Side-chain replacements in a minibinder against a Panacea domain protein

The target was the antitoxin SocA-like Panacea domain-containing protein.

Target sequence: MKEITPLIVANWFLTKESMTPKKVQKLVYYAYSWYLTLMNEKVDDLKNKLFDEKIKAWVHEPAIPMLYNEFKEHKYNSIPKINDFNELEYFNLDTIDILNQVWDEYGHYSANQLESITHQEDPWIKARKGFGPLDSCNAVISDKEIFSYYIKQMKNN

Starting minibinder sequence: MTKEERIKNYRLKLFDQQAAFLLKKEAEGDITEEVADQYDYFKFYFKEAKEDYPDYPWEKKDKIYNRVVKLLDKAVEKRFGEDALERR

The predicted pose of the binder on its target:
Amino acid sequence: MKEITPLIVANWFLTKESMTPKKVQKLVYYAYSWYLTLMNEKVDDLKNKLFDEKIKAWVHEPAIPMLYNEFKEHKYNSIPKINDFNELEYFNLDTIDILNQVWDEYGHYSANQLESITHQEDPWIKARKGFGPLDSCNAVISDKEIFSYYIKQMKNN
Amino acid sequence: MTKEERIKNYRLKLFDQQAAFLLKKEAEGDITEEVADQYDYFKFYFKEAKEDYPDYPWEKKDKIYNRVVKLLDKAVEKRFGEDALERR
Repeated sequence: MKEITPLIVANWFLTKESMTPKKVQKLVYYAYSWYLTLMNEKVDDLKNKLFDEKIKAWVHEPAIPMLYNEFKEHKYNSIPKINDFNELEYFNLDTIDILNQVWDEYGHYSANQLESITHQEDPWIKARKGFGPLDSCNAVISDKEIFSYYIKQMKNN
Repeated sequence: MTKEERIKNYRLKLFDQQAAFLLKKEAEGDITEEVADQYDYFKFYFKEAKEDYPDYPWEKKDKIYNRVVKLLDKAVEKRFGEDALERR
């Protein structure tokens, strides 16, 4: 199987429908976050990661800078749907199951609805500590905070 | 409060914060590329919020929005040139 990058994960979501760059960023964040939560057992031993790129606590979304650079020409317009993508080239069945669950849970929200959801969750909030609500921020969202938060969400289901 | 109400309340609060931020930057004459990008997002954000919540009493926010647009259109044109708004 080929290496998984944030762009590969973004492209998987784009097979489902066209969407704005900000929505793609948030879905990729949730894919990473739930993979981290479901594929690891201990907050002090988070070795199983969907990708290595860091996620930053930007003003309007948890964001991966390389995805921003890839899609920035679209601005607020939708990125076209992808019709030809071989998911088994990159993902095993457990990973695909996680991606489908993320899509089922979050895919029906708009980018601005997902902004509201992510901004009220601890990983983004804690990474923004010391910054005003519209301050530029490039702090890395902590894997430990991601795991700690979403493991509790899973149990409170 | 329901999840949907929390989402709506946050979006309405963010509008107020965005408007205040942009008005402050305009008053200070601090119109950077980043501020112009935030202004573009503010316009998009307001349009979507109105579409999602048509029953909300938008009258006060409409007045705020129109004030921001009047001032920021002029400020962006002054900083980046007359056709900058069309390119954004």

All structures and binding outcomes described here were computed, and none was measured experimentally.

1. Taken on its own, Y41F appeared neutral for predicted binding. In the binder's second helix, Y41 had rested against target K22, H60 and Y76 and hydrogen-bonded to target N112 and E115. Phenylalanine gave up those bonds but kept the packing and a backbone hydrogen bond to Y76, suggesting that the ring mattered more than its hydroxyl. The starting design remained the parent sequence.

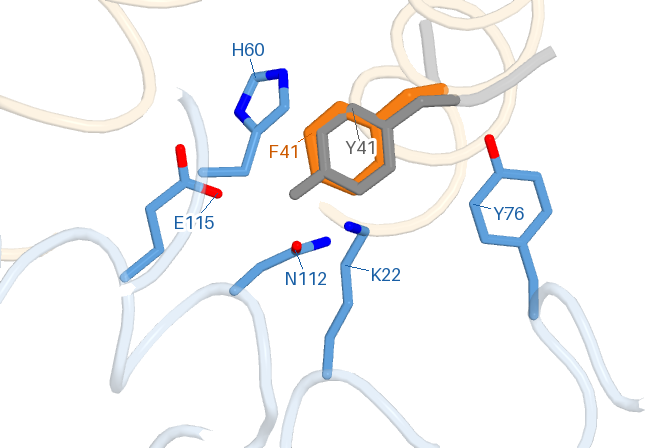
Y41F is shown with the old side chain in gray, the new one in orange, and target K22, H60, Y76, N112 and E115 in blue. Each close-up shows one of several predicted models, with close polar atoms joined by dashes; some don't hold up in repeat predictions, and the text doesn't count them.

2. The Y10L variant was predicted to bind far more weakly than the parent sequence. Y10, in the binder's first helix, had lain against target S116, H119 and Q120, with a hydrogen bond to H119. With leucine, the binder could not be placed reliably on the target. The shorter, nonpolar side chain may have been a poor match for this polar helical surface.

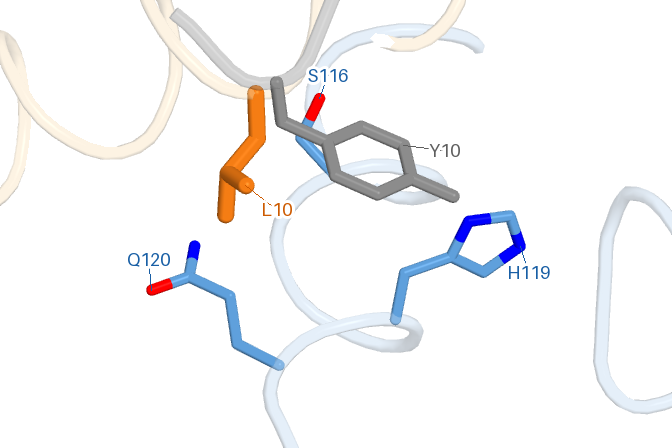
Y10L is shown beside target S116, H119 and Q120.

3. With D40P, the complex was predicted to form far less readily. Binder D40 had leaned on target Y76, and the variant gave no dependable bound structure. Proline lacks the backbone hydrogen that a helix needs, so it probably disturbed the second helix, which also carried binder Y41.

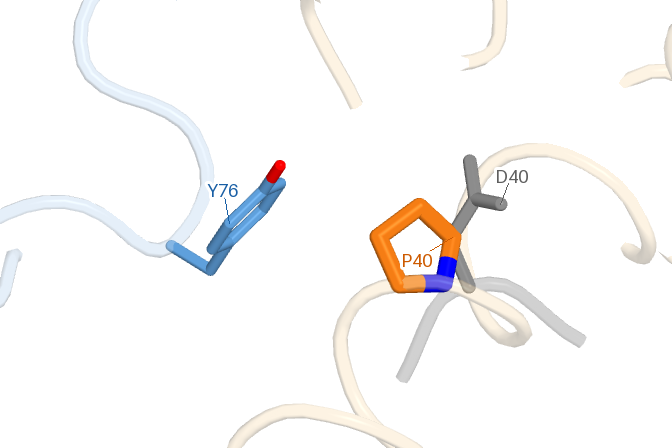
D40P is shown beside target Y76.

4. The Y41R variant fell far short of the parent sequence in predicted binding. No trustworthy binding arrangement emerged, so the new contacts could not be read. A plausible cause was the exchange of an aromatic ring for a flexible, positively charged side chain near the target's own positive K22.

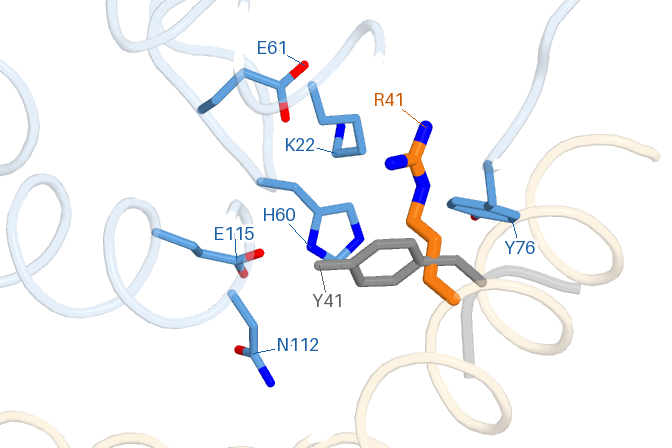
Y41R is shown with target K22, H60, E61, Y76, N112 and E115.

5. Applied to this binder, Y41T was predicted to be detrimental to binding. Threonine still touched target K22 and H60 but lost Y76 and the hydrogen bonds to N112 and E115. Binder Y45 picked up target E115, while binder R6, I7 and E48 lost hydrogen bonds to target Q120, S116 and N112, respectively. The small side chain apparently could not span the site as a ring did.

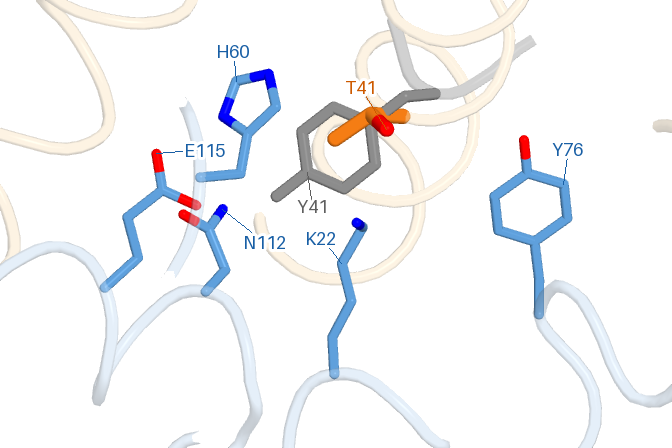
Y41T is shown with target K22, H60, Y76, N112 and E115.

6. By itself, Y41S appeared to disfavor binding in the prediction. Serine touched and hydrogen-bonded to target H60 and kept the backbone bond to Y76, but lost the packing against K22 and Y76 and the bonds to N112 and E115. Binder Y45 again reached target E115, and binder R6 let go of target Q120. New polar contacts seemed unable to make up for the missing ring.

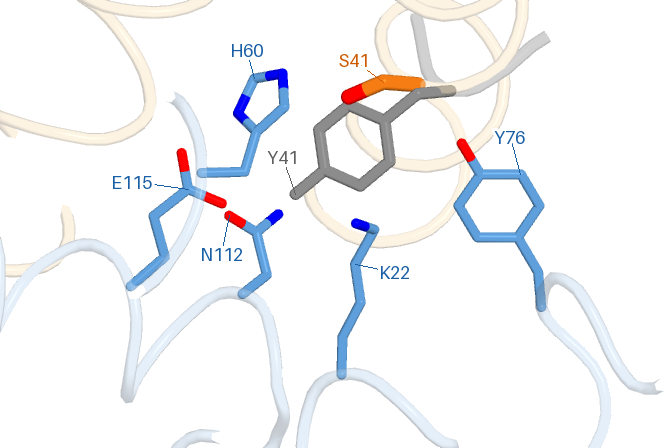
Y41S is shown with target K22, H60, Y76, N112 and E115.

7. The R88D variant was expected to bind about as strongly as the parent sequence. R88, in the loop at the binder's C-terminus, had only grazed target K75, and aspartate made no lasting contact. Reversing a charge near a lysine can help in principle, but this position was probably too peripheral. The parent sequence stayed unchanged.

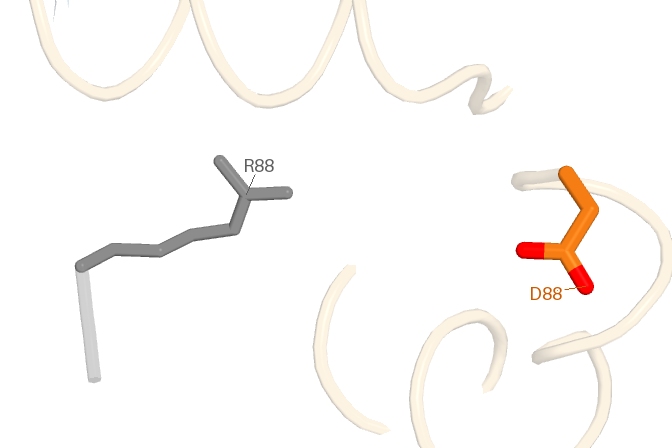
R88D is shown with the old binder overlaid on the new pose and no target residue near enough to draw.

8. Upon the Y10F replacement, the modelled complex formed far less readily. Phenylalanine retained the ring but lacked the hydroxyl for bonding to target H119, and no reliable bound structure was obtained. Together with Y10L, this suggested that this parent sequence depended on the whole tyrosine here, although the same replacement had been harmless at binder position 41.

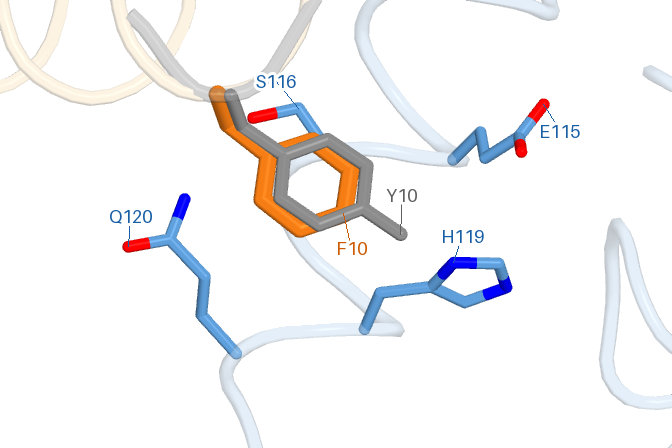
Y10F is shown with target E115, S116, H119 and Q120.

9. The Q38E variant outperformed the parent sequence in predicted binding. Glutamine, in the binder's second helix, had hydrogen-bonded to target H60. Glutamate kept that bond and also settled against target H60 and L134, both in loops. A carboxylate is a strong hydrogen-bond acceptor and may have suited the histidine better, with little change in size. Q38E was carried forward.

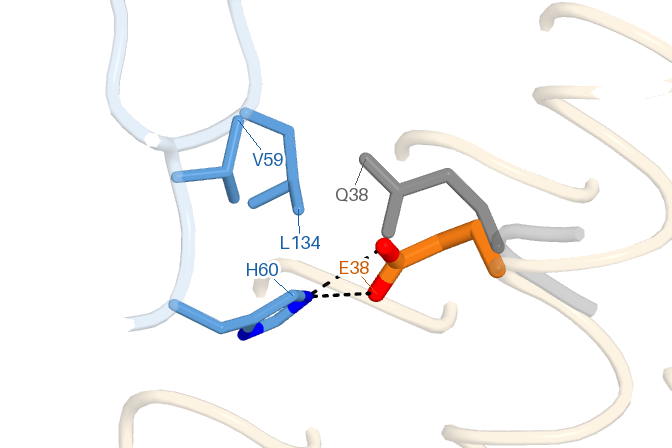
Q38E is shown with target V59, H60 and L134.

10. Applied to the new parent sequence, Y41R was predicted to harm binding. This time arginine could be placed, contacting and hydrogen-bonding to target H60 and Y76, but its charge lay close to target K22. The bonds to target N112 and E115 disappeared, and binder E38 drew away from target L134. The structure was consistent with the repulsion suspected in variant 4.

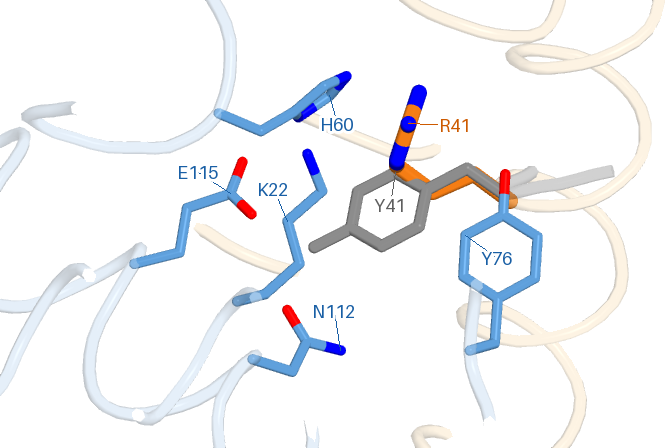
Y41R is shown among target K22, H60, Y76, N112 and E115.

11. Taken on its own, Y45F appeared to favor predicted binding. At this second-helix position, both rings lay against target N112, so the contacts did not explain the gain. One possibility is that the tyrosine hydroxyl, with no partner on the target, had been costly to shield from water. Y45F joined Q38E in the parent sequence.

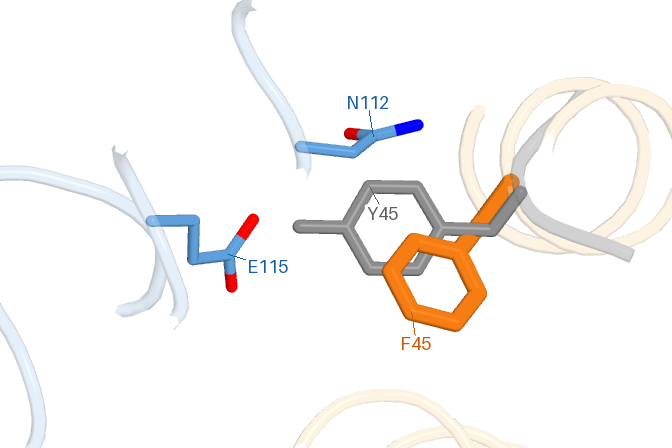
Y45F is shown beside target N112 and E115.

12. The I7K variant was computed to bind far more weakly than the parent sequence. I7, in the binder's first helix, had nestled among target Y109, Q113, S116 and I117, with a backbone hydrogen bond to S116. Lysine kept only the packing against S116 and I117. Binder K3 lost its salt bridge to target E105, binder R11 left target N112, and binder R88 approached the like charge of target K75. New contacts from binder L14 to target H60 and binder D40 to target Y76 did not compensate. The patch seemed to prefer a compact hydrophobic side chain.

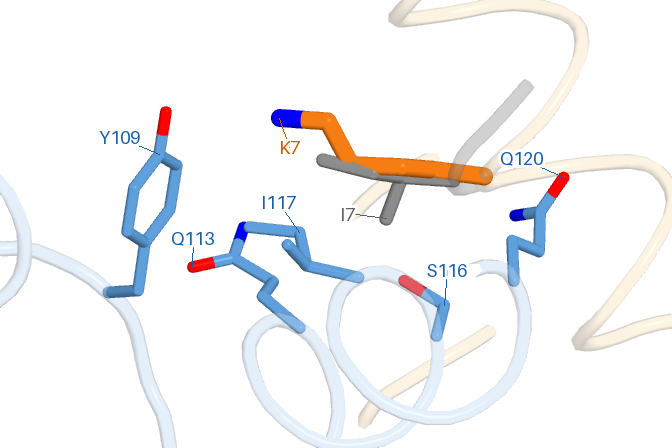
I7K is shown with target Y109, Q113, S116, I117 and Q120.

13. With R11V, the complex was predicted to form far more readily. Valine, in the binder's first helix, touched target N112 as arginine had, and binder F45 gained a backbone hydrogen bond to that residue. Meanwhile, binder I7 lost its packing against target S116, and binder R6 and Y10 lost hydrogen bonds to target Q120 and H119, respectively. The H119 bond therefore appeared dispensable in this setting. The contacts alone did not account for so large a gain, though a small, uncharged side chain may have fitted more comfortably beside N112. R11V entered the parent sequence.

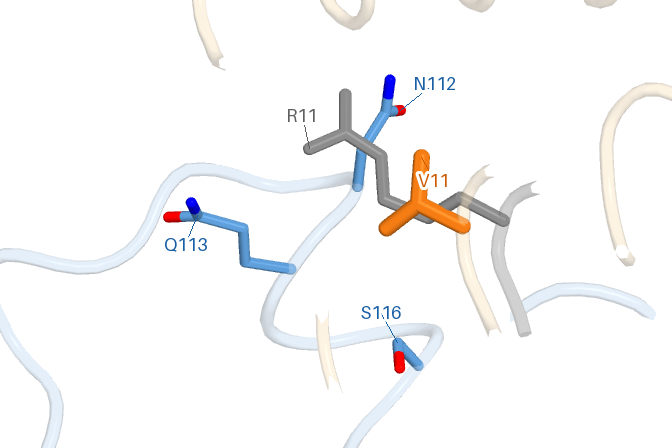
R11V is shown with target N112, Q113 and S116.

14. The E48H variant performed much like the parent sequence in predicted binding. E48, in the binder's second helix, had sat against target S110, A111 and N112, hydrogen-bonding to S110 and to the backbone of A111 and N112. Histidine merely brushed N112, and binder V11 lost its contact there too. Carboxylates generally suit the exposed backbone at the start of a helix, so the contacts did not explain why this loss cost so little. E48 was retained.

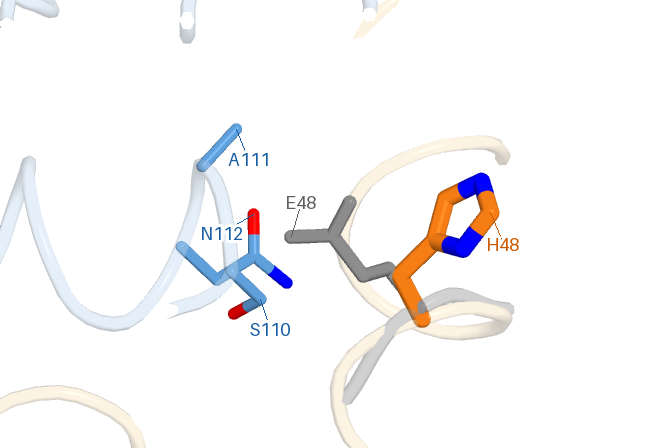
E48H is shown with target S110, A111 and N112.

15. Applied to this binder, F44A was predicted to be neutral for binding. Alanine, in the second helix, still touched target Y76, although binder D52 lost its packing against target Q113. The ring at position 44 seemed expendable, perhaps because binder Y41 also covered Y76. The replacement was not carried forward.

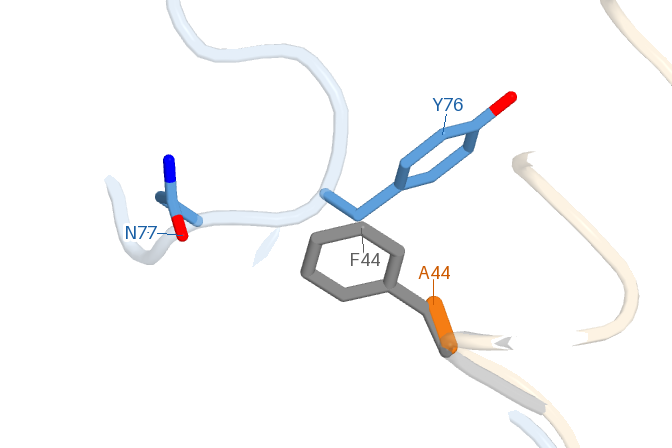
F44A is shown beside target Y76 and N77.

The best design overall carried R11V/Q38E/Y45F. Its predicted binding was far better than that of the starting design, and its interface was modelled with confidence.

Final sequence: MTKEERIKNYVLKLFDQQAAFLLKKEAEGDITEEVADEYDYFKFFFKEAKEDYPDYPWEKKDKIYNRVVKLLDKAVEKRFGEDALERR

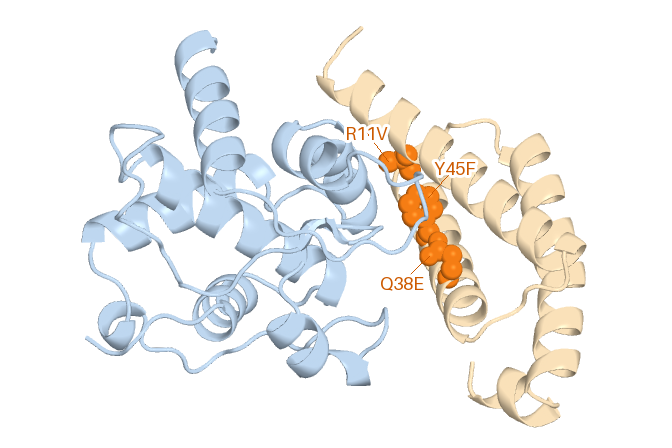
The whole final complex is shown with the target in pale blue, the binder in pale orange, and the R11V/Q38E/Y45F side chains as orange spheres.

The predictions favored a binder that met this target mainly through its first and second helices. On the first, they favored hydrophobic I7 against target Y109, Q113 and I117, tyrosine at position 10 against target S116, H119 and Q120, and a small nonpolar residue such as V11 beside target N112. On the second, they favored glutamate at position 38 for target H60, an aromatic ring at position 41 across target K22, H60 and Y76, and phenylalanine at position 45 against target N112. Binder positions 44, 48 and 88 tolerated the replacements tried. The predictions argued against positive charge at binder positions 7, 11 and 41, small polar residues at 41, leucine or phenylalanine at 10, and proline at 40 within the second helix.